Changes to an antibody Fv against the O-methyltransferase YrrM

Target sequence: MIFNKADKVLREIEKAAEAQNKPGNVALPIIGREKGTVLENIIKEAKPDAVLEIGTLVGYSAILMAKNMKKGKIVTIEFNSRNFEAAKLNIERAGFRDKIEVMNGDALKIVPNLEDEFDMVFIDAEKKDYFKYLKAAEPKTTKNATVVADNAKRFANDMKDFLDYVRNSGNYRSELRDFGADGVEVSRRIR

Starting heavy and light chains, each numbered sequentially: VH: EVKLEESGGGLVQPGGSLKLSCAASGFTSGYYGLSWVRQTPDKRLELVAATNDYKDDKYYPDSVKGRFTISRDRAKNTLYLQMSSLKSEDTAMYYCTRLESSHREPYPYWGQGTLVTVSA VL: DIVMTQSQKFMSTSVGDRVTVTCKASQNVFNNVAWYQQKPGQSPKGLIYSASYRFSGVPDRFIGSGSGTDFTLTISNVQSGDLAEYFCQQLYSQPFTFGAGTKLELK

The predicted pose of the binder on its target:
Amino acid sequence: MIFNKADKVLREIEKAAEAQNKPGNVALPIIGREKGTVLENIIKEAKPDAVLEIGTLVGYSAILMAKNMKKGKIVTIEFNSRNFEAAKLNIERAGFRDKIEVMNGDALKIVPNLEDEFDMVFIDAEKKDYFKYLKAAEPKTTKNATVVADNAKRFANDMKDFLDYVRNSGNYRSELRDFGADGVEVSRRIR
Amino acid sequence: EVKLEESGGGLVQPGGSLKLSCAASGFTSGYYGLSWVRQTPDKRLELVAATNDYKDDKYYPDSVKGRFTISRDRAKNTLYLQMSSLKSEDTAMYYCTRLESSHREPYPYWGQGTLVTVSA
Amino acid sequence: DIVMTQSQKFMSTSVGDRVTVTCKASQNVFNNVAWYQQKPGQSPKGLIYSASYRFSGVPDRFIGSGSGTDFTLTISNVQSGDLAEYFCQQLYSQPFTFGAGTKLELK
Repeated sequence: MIFNKADKVLREIEKAAEAQNKPGNVALPIIGREKGTVLENIIKEAKPDAVLEIGTLVGYSAILMAKNMKKGKIVTIEFNSRNFEAAKLNIERAGFRDKIEVMNGDALKIVPNLEDEFDMVFIDAEKKDYFKYLKAAEPKTTKNATVVADNAKRFANDMKDFLDYVRNSGNYRSELRDFGADGVEVSRRIR
Repeated sequence: EVKLEESGGGLVQPGGSLKLSCAASGFTSGYYGLSWVRQTPDKRLELVAATNDYKDDKYYPDSVKGRFTISRDRAKNTLYLQMSSLKSEDTAMYYCTRLESSHREPYPYWGQGTLVTVSA
Repeated sequence: DIVMTQSQKFMSTSVGDRVTVTCKASQNVFNNVAWYQQKPGQSPKGLIYSASYRFSGVPDRFIGSGSGTDFTLTISNVQSGDLAEYFCQQLYSQPFTFGAGTKLELK
């Protein structure tokens, strides 16, 4: 049994999602254990010092990333005020209040006003807006920054402009990490 | 902007079959709850089939289990209700519903309904 | 199945009044209750979710409250456009059942 505060909070969030995800109900669409392992490996490979996350939901992915970072910080943005409040509570309970800053609002309005520079961007919000999120975040990224996009297989049709840009523009070296039911696009900035 | 539009209702004899359709347009990508709800002539509302767009779990109450089948065509963004072995008790206005979370708050969308009349 | 009981089928009111529509669940549903308004000839429209939160565009004179088994929808300063039928629904356990409705009538 793992005694880490973060692991306990992650398990509680997973149980809540399972209870909510019934036929006819809205999901609590956390990344989960399977996709979470993919995200953990990406963090271990890239070793980011400053992560921007667009789409906090209830804080599951932010906590998972923070758990796997020796140092550095995460700035995460959630549009929904109810999810924002849940994320604040979960992040505090996980022991990451000083490592994760959660902001409530429209990422397209917040990101241009951020003063931080990020070596990783994780996009997991409105799928049709992924390209807009990337363009807003690009001036805030370092050279060689890693862009990670969730749902790149399941919602590929909704994010066609984003996928075309990271795969074909010459600004990124991009690959899909396919794990069957879905995939995560991992794009390393080269320009 | 967002719209749910049912079709396929009509007059059918007991024992007959109908397939209802619900075309969705203007919805963003998300993790929706999908349902068919009927309103009988006495105005009572009853869920008769439910599923999700994010997983294939399905639910049917005992009153229609084995007779009704919910399905969807993701490419056409269309939800279906196949009804068979219809009874006079199935006479109702049939609504498709979608429970959305992508706009930060759960929001139930209802179509206009399509009338099913089961009569000899 | 969880039974949702709206004990009053009809309620008479006047413009400007305050009315309270009640809904009782046969077992604990926590805060998993929604309220709907249905005007004549229209489909139902969402008013309240999670017992007490208004959907976007719903006037603040519509107030949901309650938890567990006892829920209310209060309409303050009733308008003529509020003369409709009101339904509660539990979203805790399938089947997601509805109350039988309460019709608000002008007196």

All structures and effects on binding were computed, and none has been tested experimentally.

Trial 1. With heavy Y54D + light Y92L + light F96K, the design was predicted to bind far worse than the start. Heavy Y54 had rested against target N21 and A27, light Y92 had made a backbone hydrogen bond to target K22, and light F96 had covered target N25. Losing these aromatic rings together may have stripped support from that stretch, but the variant could not be placed reliably.

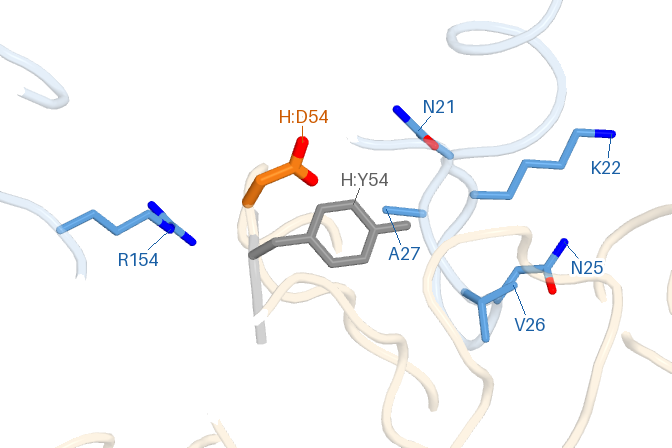
Heavy Y54D laid onto the earlier pose near target N21, A27 and R154, with the old side chain gray, the new one orange and target residues blue. Throughout, dashed lines are the polar contacts of just the one model drawn; the text counts only contacts that most of the models share.

Trial 2. Heavy G33A + Y54F + S102G was expected to leave affinity about the same. In CDR-H1, the added methyl of A33 met target G24 and N25. Heavy F54 kept the ring contacts and reached target P29, while heavy G102 made a backbone hydrogen bond to target N83. These modest substitutions brought no net gain and were not kept.

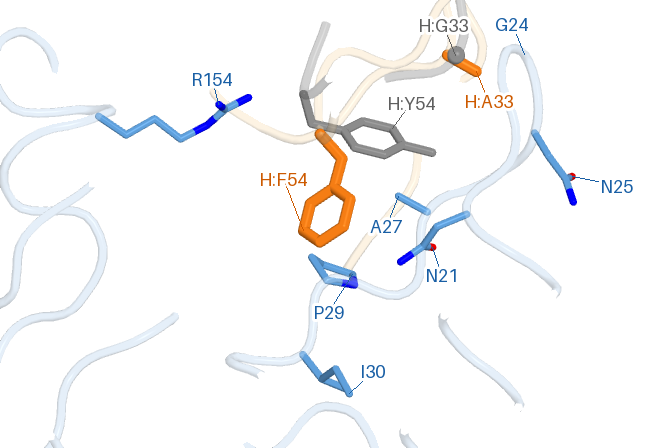
Heavy Y54F and G33A with target N21, G24, N25, A27 and P29.

Trial 3. For heavy T28H + heavy G33L + light F96L, the computed verdict was a greatly impaired binder. Heavy T28 had only grazed target E126 and K128, and heavy G33 had lain near target G24 and N25. Leucine may have been too bulky at 33, or a poor substitute for the light F96 ring, but no dependable pose emerged to settle this.

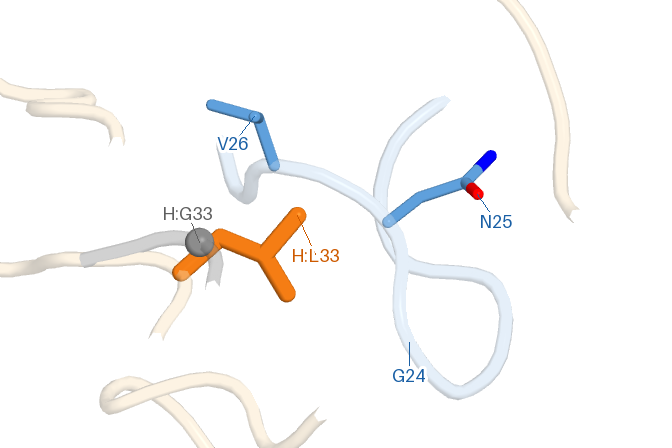
Heavy G33L beside target G24, N25 and V26.

Trial 4. Against the starting design, heavy Y54E + R104Y lost on predicted affinity. The changes removed the CDR-H2 ring beside target N21 and A27 and the CDR-H3 arginine lying against target F79. The model was too uncertain to show what replaced those contacts.

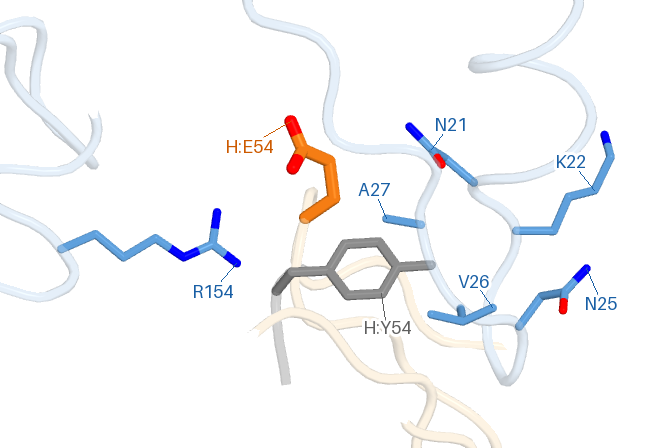
Heavy Y54E near target N21, A27 and R154.

Trial 5. Heavy L99D outperformed the start in the prediction and became the best design so far. This CDR-H3 leucine had touched target N25 and V26, whereas aspartate retained only V26. The pose shifted, and heavy S29 traded its hydrogen bond to target D158 for bonds to E126 and the K127 backbone. The benefit probably came from this repositioning, since the aspartate itself gained no partner.

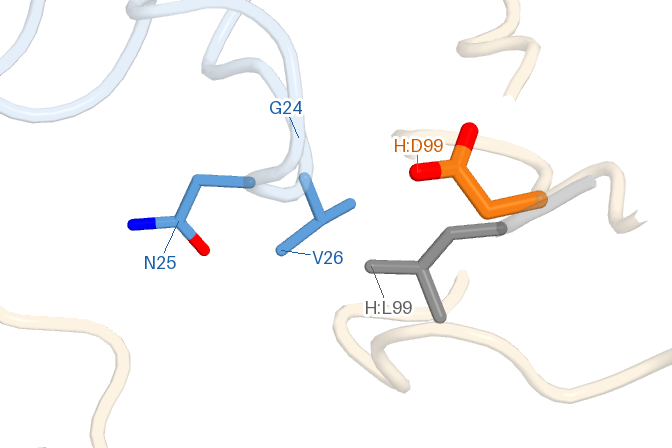
Heavy L99D beside target G24, N25 and V26.

Trial 6. Heavy Y31F + light Q94L was expected to lower affinity relative to the L99D design. Heavy F31 still lay against target P29, R154 and F155 but lacked the hydroxyl to bond with N151. Light L94 stayed against target K22 but lost the hydrogen bond to the P23 backbone. The packing survived, suggesting that one or both polar groups mattered.

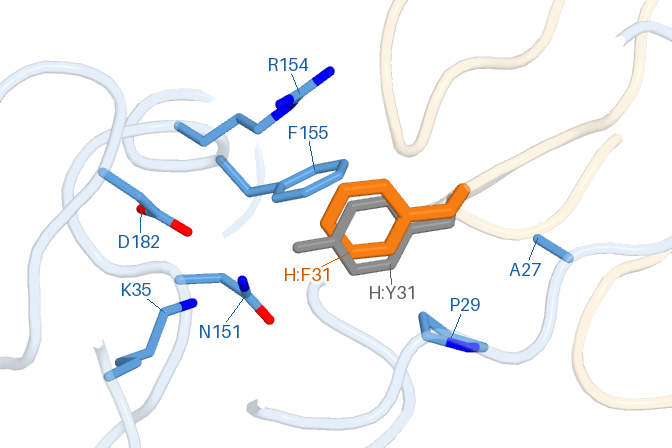
Heavy Y31F among target P29, N151, R154 and F155.

Trial 7. The modeled verdict on heavy S102L was a much weaker binder. Serine had made a backbone hydrogen bond to target N83, while leucine found no lasting contact, and the bond from heavy R104 to target N83 also disappeared. A bulky hydrophobic group probably disturbed how CDR-H3 sat on this polar surface.

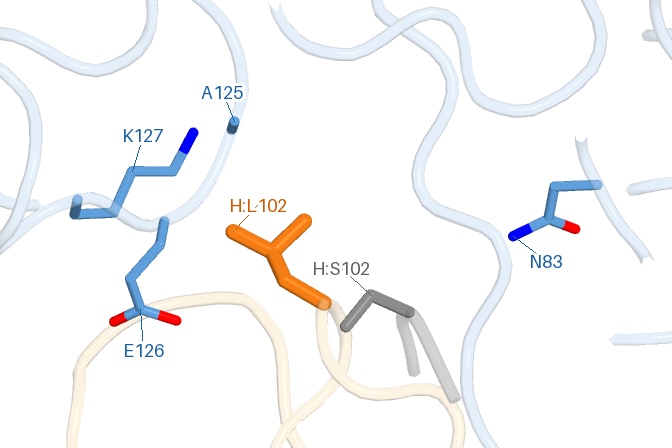
Heavy S102L near target N83 and E126.

Trial 8. Against the best design so far, heavy Y54E alone lost on predicted affinity. Tyrosine had nestled against target N21 and P29 and hydrogen-bonded to the I30 backbone, whereas glutamate only skimmed N21 and P29. The likely cost was giving up the ring's contacts with nothing to compensate.

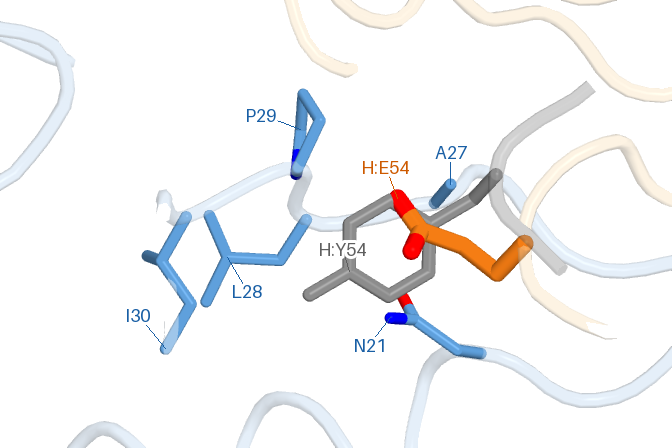
Heavy Y54E with target N21, P29 and I30.

Trial 9. Heavy N52R + Y54E + R104Y was predicted to outperform the L99D design and was carried forward. Heavy N52 had bonded to the target N21 backbone; the longer arginine lay along N21 and A27 and bonded to the K22 and N25 backbone. Heavy E54 settled against target R154. Heavy Y104 removed a positive charge near target R82, spread across V26, L28, R82 and N83, and hydrogen-bonded to Q20. Y54E + R104Y had fared poorly in trial 4, so R52, the D99 background or both probably made the difference, perhaps with arginine covering surface that Y54 vacated.

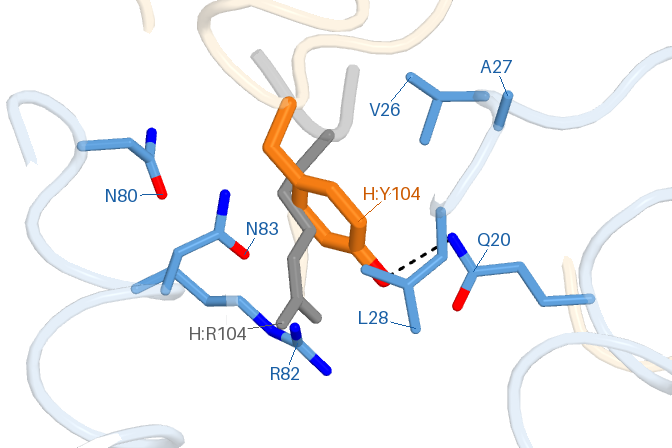
Heavy R104Y among target Q20, V26, L28, R82 and N83.

Trial 10. Heavy S29G + D53S was expected to raise affinity and became the best design so far. Heavy G29 gave up serine's hydrogen bond to target E126 but bonded to D158 through its backbone, while heavy T28 and S102 both picked up E126. Heavy S53 lost the salt bridge that aspartate had made with target R154. Glycine may have let CDR-H1 settle more favorably, although neither change was tried alone.

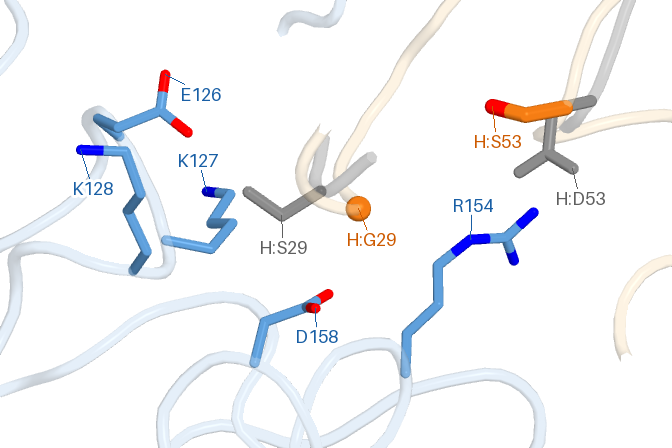
Heavy S29G and D53S with target E126, R154 and D158.

Trial 11. Heavy S102G was judged a severely impaired binder in the calculation. It removed the side chain that had hydrogen-bonded to target E126, and no trustworthy pose remained. Glycine had been tolerated among the changes of trial 2, when serine scarcely reached E126, so the hydroxyl apparently became important once that bond had formed.

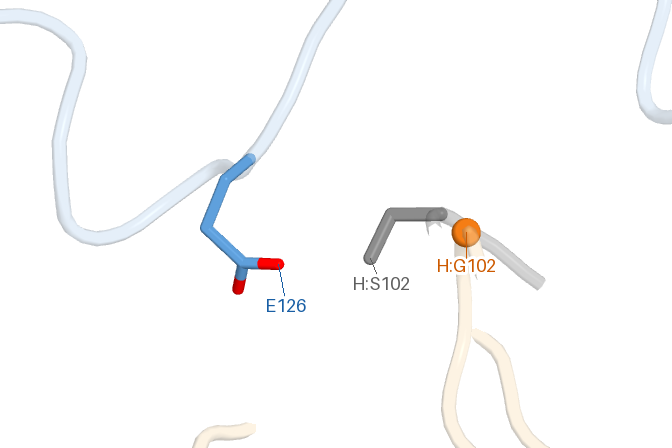
Heavy S102G laid onto the earlier pose beside target E126.

Trial 12. Against the best design so far, heavy Y104F roughly tied on predicted affinity and was not kept. Phenylalanine lost the hydrogen bonds to target Q20 and R82 but stayed against V26, L28, R82 and N83. The ring therefore seemed more important than the hydroxyl, though new contacts from heavy Y31 and R52 may have offset a loss.

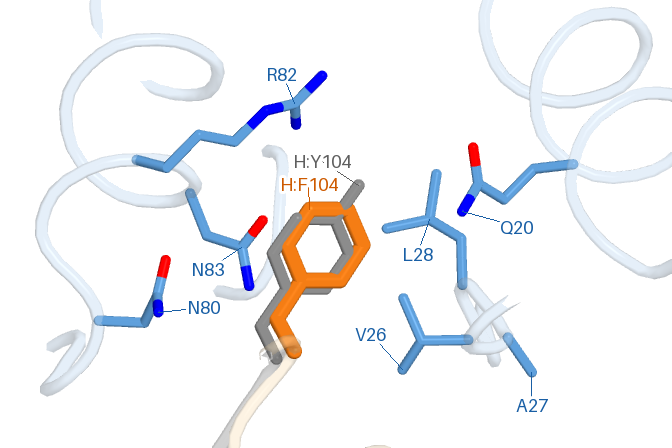
Heavy Y104F among target Q20, V26, L28, R82 and N83.

Trial 13. With heavy Y31N + S101Y, the best design so far remained by far the better predicted binder. Heavy N31 lost tyrosine's contacts with target P29, F155 and N151. Heavy Y101 touched target P29 as serine had, but heavy S102 lost target E126 and heavy Y104 lost L28 and N80. The missing CDR-H1 ring, crowding in CDR-H3 or both could have been responsible.

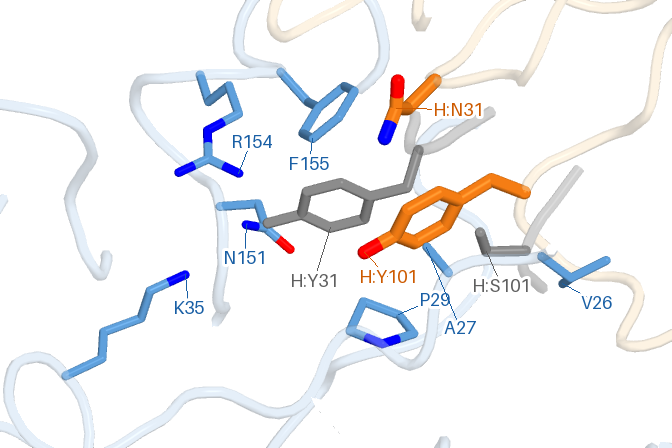
Heavy Y31N and S101Y near target P29, N151 and F155.

Trial 14. Heavy D57N + H103Y + Y107R was expected to lower affinity sharply. Heavy D57 had rested on target P23, heavy H103 had made a backbone hydrogen bond to target N80, and heavy Y107 had bonded to the target G24 backbone. The variant's position was too uncertain to trace the loss to any one change.

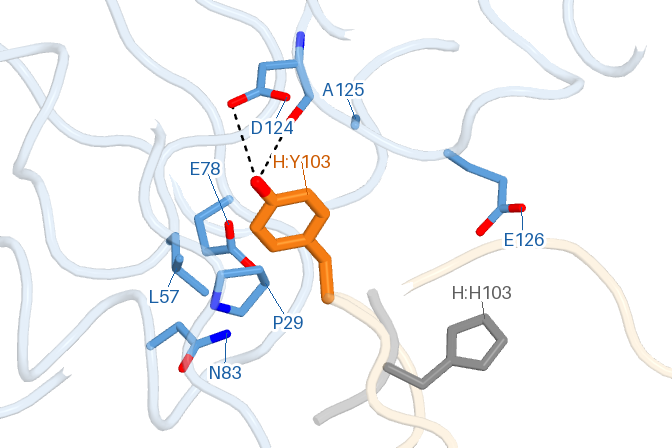
Heavy H103Y near target E78, N83 and E126.

The best design overall came from trial 10 and carried heavy S29G + N52R + D53S + Y54E + L99D + R104Y, with the light chain unchanged. It was predicted to bind far better than the start, through a confidently modeled interface.

Final sequences: VH: EVKLEESGGGLVQPGGSLKLSCAASGFTGGYYGLSWVRQTPDKRLELVAATRSEKDDKYYPDSVKGRFTISRDRAKNTLYLQMSSLKSEDTAMYYCTRDESSHYEPYPYWGQGTLVTVSA VL: DIVMTQSQKFMSTSVGDRVTVTCKASQNVFNNVAWYQQKPGQSPKGLIYSASYRFSGVPDRFIGSGSGTDFTLTISNVQSGDLAEYFCQQLYSQPFTFGAGTKLELK

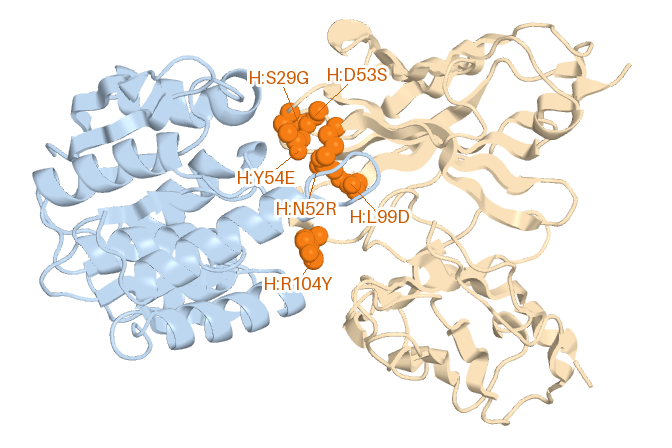
The final complex, with the target pale blue, the binder pale orange and side chains that differ from the start as orange spheres.

On this target, the predictions favored a binder that gripped the K22 to P29 loop through both packing and hydrogen bonds to its backbone. Heavy R52, heavy Y107 and light Q94 supplied such bonds, light F96 covered target G24 and N25, and aspartate outdid leucine at heavy 99. The models also favored tyrosine at heavy 31 for target P29, F155 and N151, an aromatic ring at heavy 104 for target V26, L28 and R82, and serine at heavy 102 for target E126. Glycine at heavy 29 and serine at heavy 53 were favored as a pair.

The clearest changes to avoid were leucine at heavy 102, glycine there once the E126 bond existed, and glutamate at heavy 54 on its own. Combinations that removed heavy Y31, heavy Y107 or light F96 also lowered predicted affinity, though none isolated those residues.